Client: The target is 5-hydroxyisourate hydrolase from Alphaproteobacteria: MSASTTGRITTHVLDTATGRPGAGMAVTLVRLSPGAREPIGRFVTSADGRCDGPLLQGAAMTSGVYELTFDVSGWRGDATGFYDEIPIRFRVSDAAAHHHVPLILSPYGYSTYRGS

The starting nanobody, numbered sequentially along its chain, is: EVQLVESGGGLVQPGGSLTLSCAASGFTVSTNPMAWYRQAPGKKRELVAGISERGRTNYMDSVKGRFTISRDNAKNSVYLQMNSLRAEDTAVYYCATFLYYSSSYDGYISVKTLWGQGTLVTVSS

Predicted structure:
């Protein structure tokens, strides 16, 4: 192939309450367009809090709006935690770029950012 | 309807072995990430082992080298082979899968963890 995109979407879950990776958390990635949501995939974080490779990469990487959703309540195994699920919606403008979108989770707060 | 049924738990002596089975219905194990979790009394449920859609496995540190997760696509089942069992492995073991669903709040596609009913493993002399 004479050209291909090198872009990818990755994530990582850190549980700040324990200082450990958020292992075993279900994550979904969808692509958004007006009136539609396209499921890209379902993932589970491994013991290191990352997924099995990029969530999306290569020719499938296109510019647009994407959303990661983290099943925090399912991960905790009970309904008493503050967060149920955490959606993170972001824009991919450069489909060739790496978009690392982690979840840094605390009991009553979270952070995300764009890394590479 | 999606169901997960665990079996194979029981009483075993330290150093012994058990194989846990998880029979799935209503979905295909080969196209879904699958995992085993456990919960000891008074403790939170924790990931033990996972297997991705692509077949890549991962394990918690305390079970590496002793436990093996695998799947049999023809039987639509996932297994956990547990060797060199220790008293601290005593727990209820749960099989899990991760399914798309529409959020009840806004209809957006999300993911939900589905659990089986669990199977008890007791490691005791």
């Amino acid at each position: 192939m004479s050209a291909s995109t090198t872009g990818r979407i990755t994530t990582h879950v850190l549980d700040t309450a324990t200082g450990r990776p958020g292992a075993g958390m279900a994550v979904t990635l969808v692509r958004l367009s007006p009136g539609a949501r396209e499921p890209i995939g379902r993932f589970v974080t491994s013991a290191d809090g990352r997924c099995d490779g990029p969530l999306l990469q290569g020719a499938a990487m296109t510019s647009g709006v994407y959303e990661l959703t983290f099943d925090v309540s399912g991960w905790r195994g009970d309904a008493t935690g503050f967060y149920d699920e955490i959606p993170i919606r972001f824009r991919v403008s450069d489909a060739a770029a790496h978009h690392h979108v982690p979840l840094i989770l605390s009991p009553y707060g979270y952070s995300t950012y764009r890394g590479s | 309807e999606v169901q997960l049924v665990e079996s194979g738990g029981g009483l075993v002596q330290p150093g012994g072995s058990l194989t846990l089975s998880c029979a799935a219905s209503g979905f295909t194990v080969s196209t879904n990430p699958m995992a085993w979790y456990r919960q000891a009394p008074g403790k939170k449920r924790e990931l033990v082992a996972g297997i991705s859609e692509r077949g890549r496995t991962n394990y918690m540190d305390s079970v590496k080298g002793r436990f093996t997760i695998s799947r049999d696509n023809a039987k639509n089942s996932v297994y956990l082979q547990m060797n060199s069992l220790r008293a601290e492995d005593t727990a209820v073991y749960y099989c899990a899968t991760f399914l798309y669903y529409s959020s009840s709040y806004d209809g957006y596609i999300s993911v939900k963890t589905l659990w089986g009913q669990g199977t008890l493993v007791t490691v005791s002399s």

Consultant: Every structure and binding outcome here is a computed prediction, and nothing is measured.

Client: Binder F98, in CDR3, rests against target A26 and V44, and its backbone hydrogen-bonds to R42. Does F98→Q leave binding intact?

Consultant: No, it impairs predicted binding. The design finds no reliable pose, so its contacts are unknown. A polar amide may be ill-suited to that nonpolar patch.

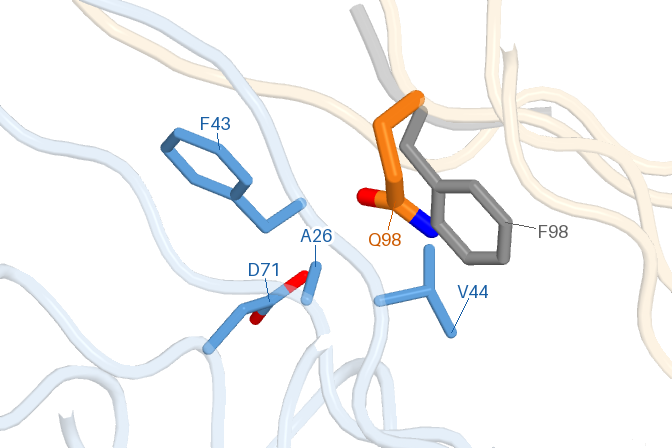
F98→Q, with the old side chain gray, the new one orange, and target A26, F43, V44 and D71 blue. Here and below, any dashes link polar atoms that lie close in one sampled model; the text goes by what most predictions agree on, which may be fewer bonds.

Client: Binder I109 lies against target V30, R37 and P39. How does changing it along with F98, as F98→Y/I109→F, affect recognition?

Consultant: Predicted recognition suffers, and the binder's placement is uncertain. The added hydroxyl or the bulkier ring at 109 could be responsible, but this design cannot separate them.

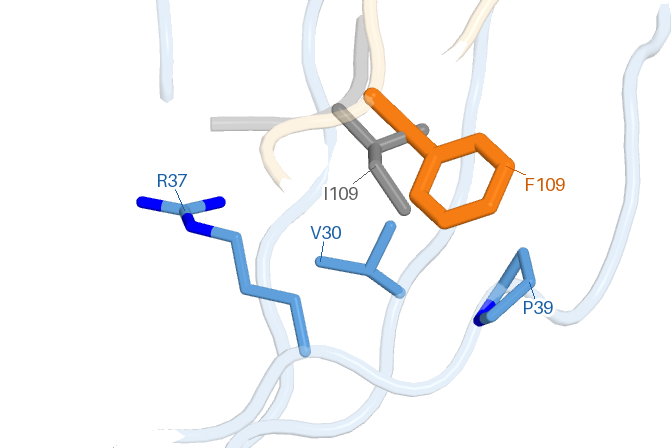
I109→F beside target V30, R37 and P39.

Client: Binder Y100 covers target P39, G41 and R42 and hydrogen-bonds to the G41 backbone. With Y100→W, is there a gain, a loss or no real change?

Consultant: No real change is predicted, so the starting design remains the reference. Tryptophan keeps those neighbours and reaches target T28 but loses the hydrogen bond, perhaps an even trade.

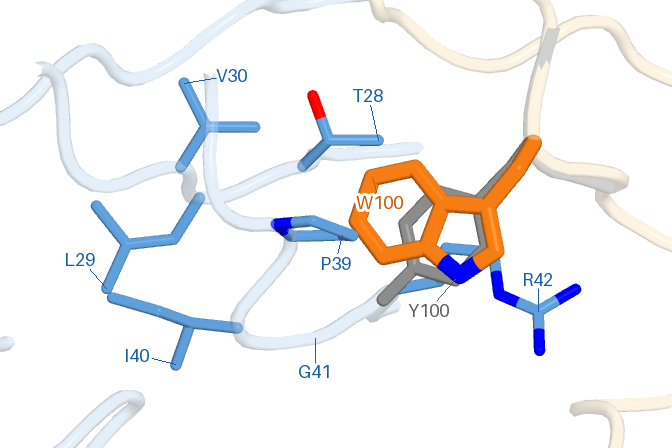
Y100→W beside target T28, P39, G41 and R42.

Client: Binder P33, in CDR1, only grazes target R42. Evaluate the effect of P33→G on affinity.

Consultant: Predicted affinity decreases, with no dependable pose. So faint a contact hardly explains that; glycine may loosen a loop that proline holds in shape.

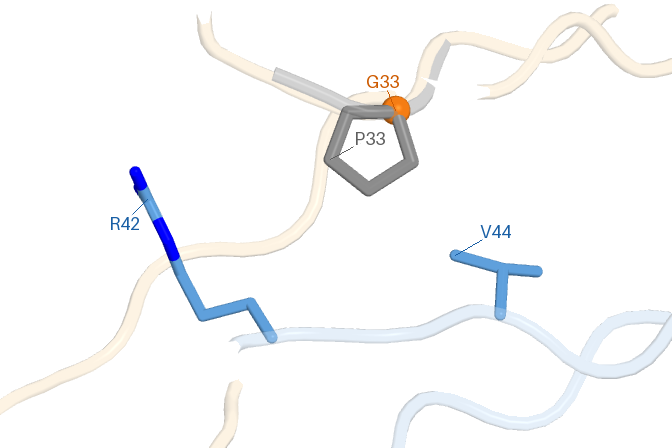
P33→G laid onto the reference pose, with target R42 and V44.

Client: Back at binder F98, over target A26 and V44, will the target be bound less tightly after F98→E?

Consultant: Yes, less tightly in the prediction, and no convincing arrangement emerges. Burying a charge against nonpolar side chains is probably costly.

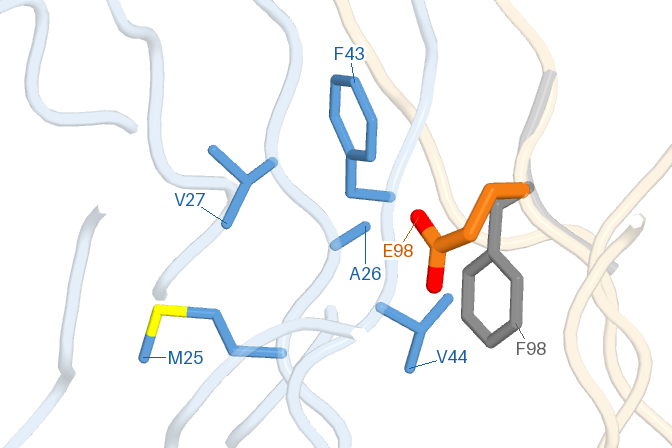
F98→E laid onto the reference pose, with target A26, F43 and V44.

Client: Binder V111, in CDR3, nestles against target A26, V27, T28 and R42. Does V111→I leave binding intact?

Consultant: Yes, and it improves predicted binding, making this design the reference. Isoleucine touches the same residues, and its extra carbon plausibly fills the space better. Salt bridges also appear from binder K44 to target D15 and from binder K112 to target D84.

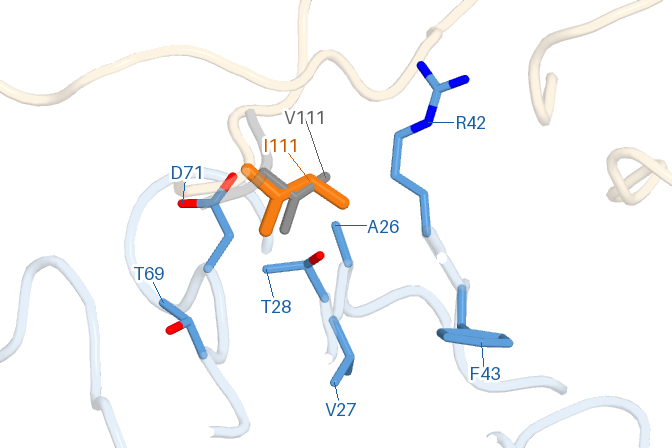
V111→I beside target A26, V27, T28 and R42.

Client: In this reference, binder Y100 still covers target P39, G41 and R42, with its hydrogen bond now to the R42 backbone. What does Y100→D do to recognition?

Consultant: Modelled recognition suffers. Aspartate forms a salt bridge with target R42, which apparently cannot replace the ring's packing. Binder P33 and N58 gain contacts with target V44 and A47, respectively, but binder K44 loses its bridge and I109 leaves target P39.

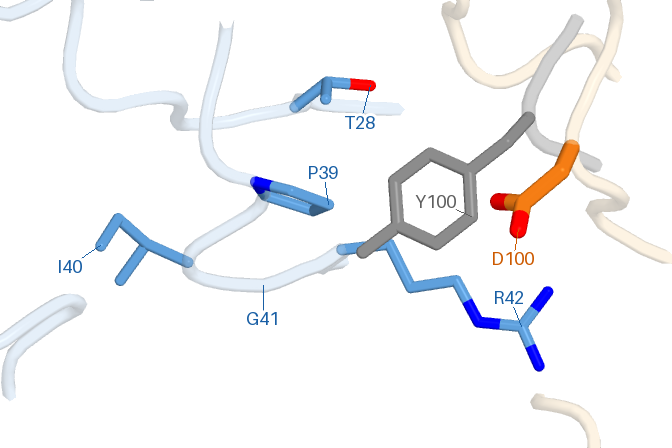
Y100→D beside target P39, G41 and R42.

Client: Binder I111 sits against target A26, V27, T28 and R42. Say we introduce I111→H: gain, loss or no real change?

Consultant: A large predicted loss, with no trustworthy pose. Histidine's flat, polar ring probably fits badly where branched hydrocarbon side chains sit well.

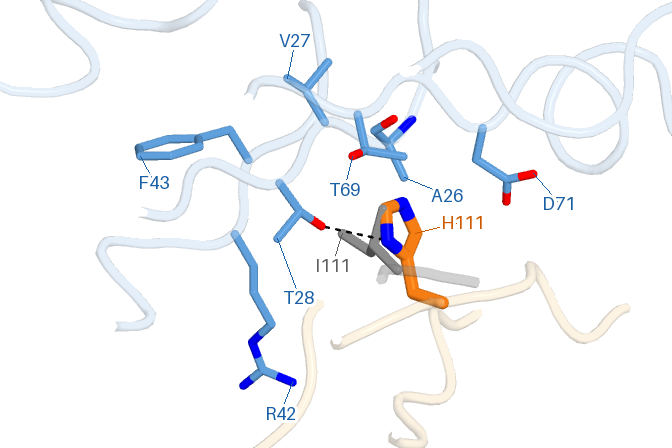
I111→H beside target A26, V27, T28 and R42.

Client: Binder Y100 and I111 both touch target R42, along with P39 and V27, respectively. Evaluate the effect of Y100→D/I111→V on affinity.

Consultant: Computed affinity decreases sharply. Aspartate again pairs with target R42, valine lacks the V27 contact, and the bridges from binder K44 and K112 disappear. The drop exceeds that for Y100→D alone, which supports a preference for isoleucine at 111.

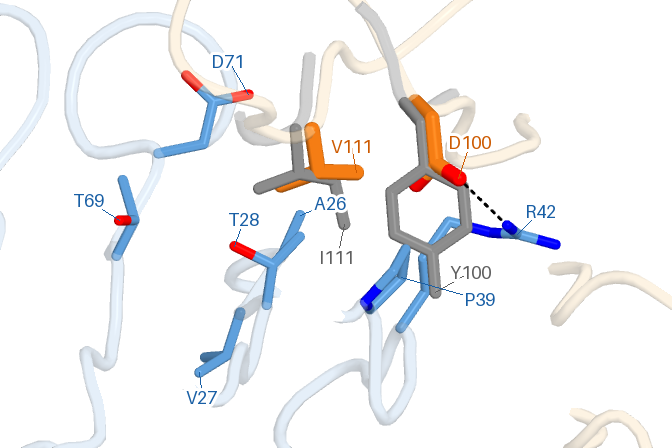
Y100→D/I111→V beside target A26, V27, T28, P39 and R42.

Client: Binder N32, in CDR1, hydrogen-bonds to target R42, while binder S103, in CDR3, just brushes target E85. Can you help me understand the effect of N32→D/S103→Q on recognition?

Consultant: Predicted recognition improves greatly, and both substitutions join I111 in the reference. D32 forms a salt bridge with target R42, while Q103 has no consistent partner here. Binder T31 and E53 give up their bonds to R42, and E53 settles against target F43. The new charge pair is the likelier cause, though neither substitution is tested alone.

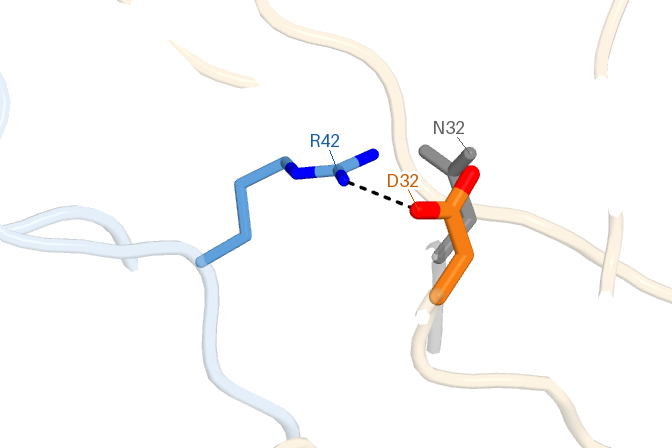
N32→D beside target R42.

Client: Binder Y100 still lies over target P39, G41 and R42, and binder I111 over target A26, V27, T28 and R42. Is Y100→D/I111→L a gain, a loss or no real change?

Consultant: A large loss is predicted, and the binder cannot be placed with confidence. Aspartate at 100 is already unfavorable alone in an earlier design. Leucine's different branching may add to the damage, but its share is unknown.

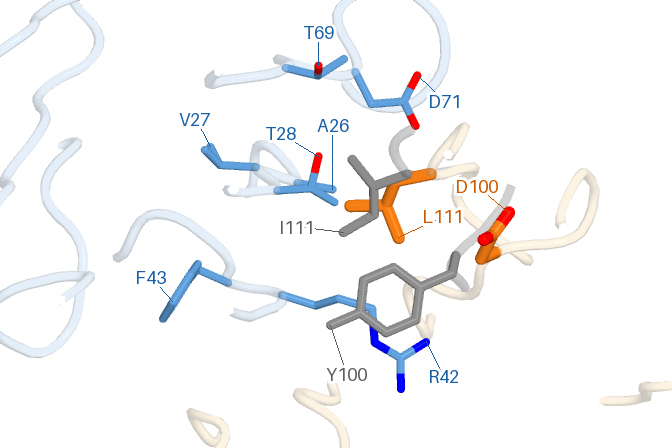
Y100→D/I111→L with target A26, V27, T28 and R42.

Client: Binder F98 retains its contacts with target A26 and V44 and its backbone bond to R42. Evaluate the effect of F98→A on affinity.

Consultant: Predicted affinity increases, and this design becomes the reference. Alanine keeps target A26 and the backbone bond but no longer reaches V44. Binder P33, L47 and I111 gain contacts with target F43, A47 and T69, respectively. Removing the ring may let the surfaces settle closer, which suggests that glutamine and glutamate fare badly because of their polarity.

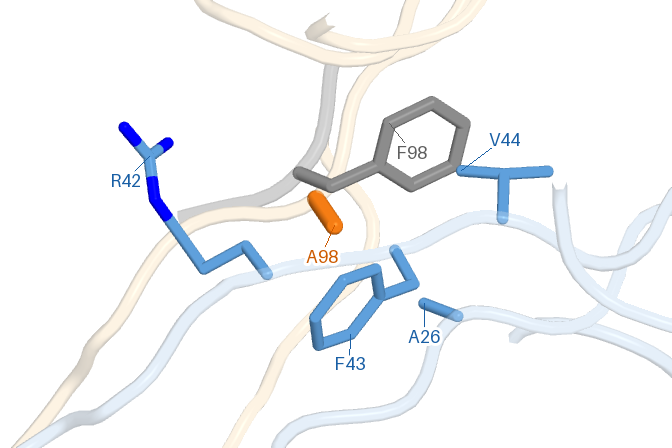
F98→A beside target A26, R42, F43 and V44.

Client: Binder I109 touches target V30, R37 and P39. Will the target be bound less tightly after I109→L?

Consultant: No, about equally tightly by prediction, and the reference keeps isoleucine. Leucine retains only target P39, so the other contacts may contribute little.

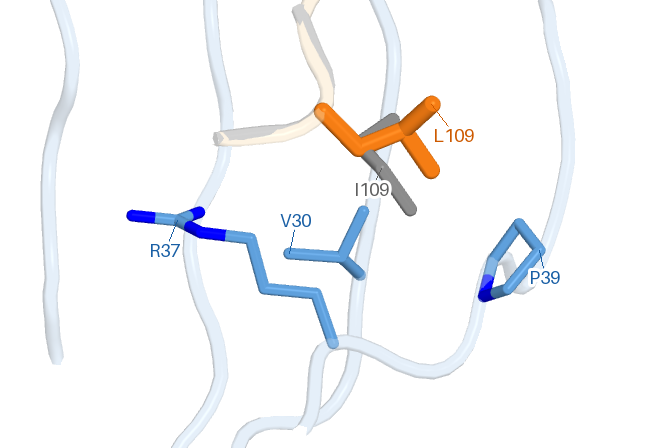
I109→L beside target V30, R37 and P39.

Client: Binder P33 now rests against target R42, F43 and V44. Does P33→L leave binding intact?

Consultant: No, it severely impairs predicted binding. Leucine touches the same residues, but binder L47 and N58 lose target A47, and binder E53 loses target F43. Taken with the glycine design, this suggests that proline's compact, rigid ring helps seat the surrounding interface.

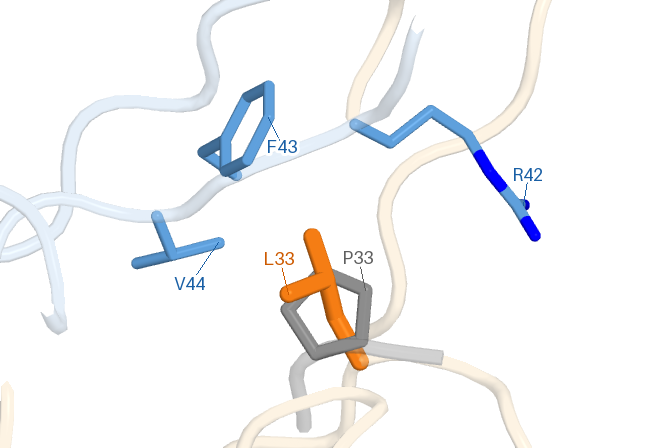
P33→L beside target R42, F43 and V44.

Client: With binder Y100 lying across target P39, G41 and R42, I wonder how Y100→R affects recognition.

Consultant: Recognition is predicted to suffer. Arginine keeps target P39 and R42 but loses G41, and it brings a positive charge close to R42. Repulsion and loss of the aromatic ring probably both count.

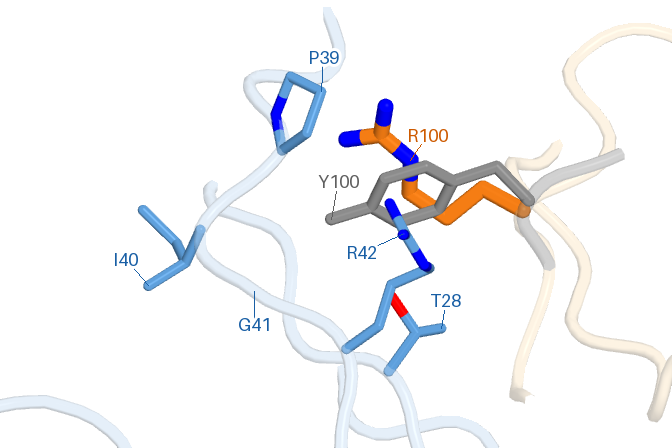
Y100→R beside target P39, G41 and R42.

Client: Binder A98 touches target A26 and bonds through its backbone to R42, which binder L99 scarcely reaches. Say we introduce A98→F/L99→P: gain, loss or no real change?

Consultant: A large predicted loss. Phenylalanine regains target V44, and proline only skims R42. Binder L47 loses target A47, and binder I111 loses target T69 and D71. Restoring the ring undoes an earlier gain, and proline may also strain CDR3, though it is not tested alone.

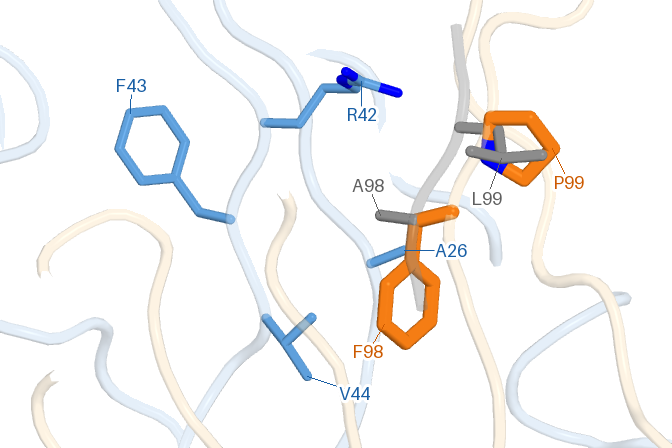
A98→F/L99→P beside target A26, R42, F43 and V44.

Client: Which design is best overall?

Consultant: The one carrying N32→D/F98→A/S103→Q/V111→I, which has a confidently modelled interface and is predicted to bind far better than the start: EVQLVESGGGLVQPGGSLTLSCAASGFTVSTDPMAWYRQAPGKKRELVAGISERGRTNYMDSVKGRFTISRDNAKNSVYLQMNSLRAEDTAVYYCATALYYSQSYDGYISIKTLWGQGTLVTVSS

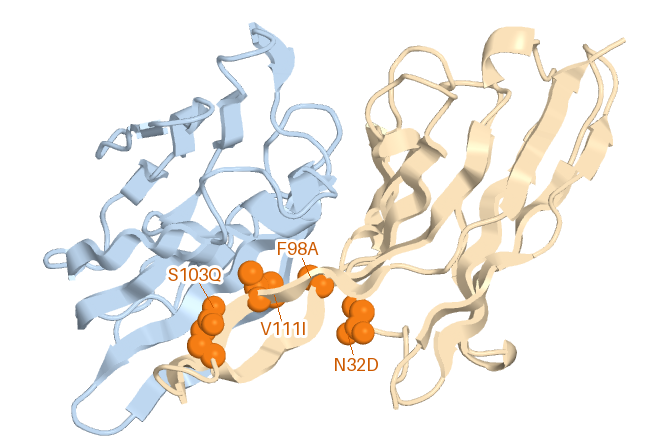
The final complex, with the target pale blue, the binder pale orange, and side chains that differ from the start as orange spheres.

Client: What does this target want from a binder?

Consultant: The predictions favor a close fit around target R42 and the strand residues A26 to T28. On the binder, that means isoleucine at 111, a small nonpolar alanine at 98, proline at 33 and an aromatic ring at 100, either tyrosine or tryptophan. They also favor aspartate at 32 facing target R42, although its benefit is seen only together with Q103, which hydrogen-bonds to target E85 in the final model. Position 109 accepts isoleucine or leucine.

Around this core, binder Y37 and L47 meet target G24, CDR2 engages target D52, and binder T113 bonds to target D71, but no substitution tests their importance.

The predictions disfavor glutamine or glutamate at 98, either charge at 100, histidine at 111, glycine or leucine at 33, and possibly proline at 99. They also caution against trading good packing for a salt bridge, or assuming that a larger side chain makes a better fit.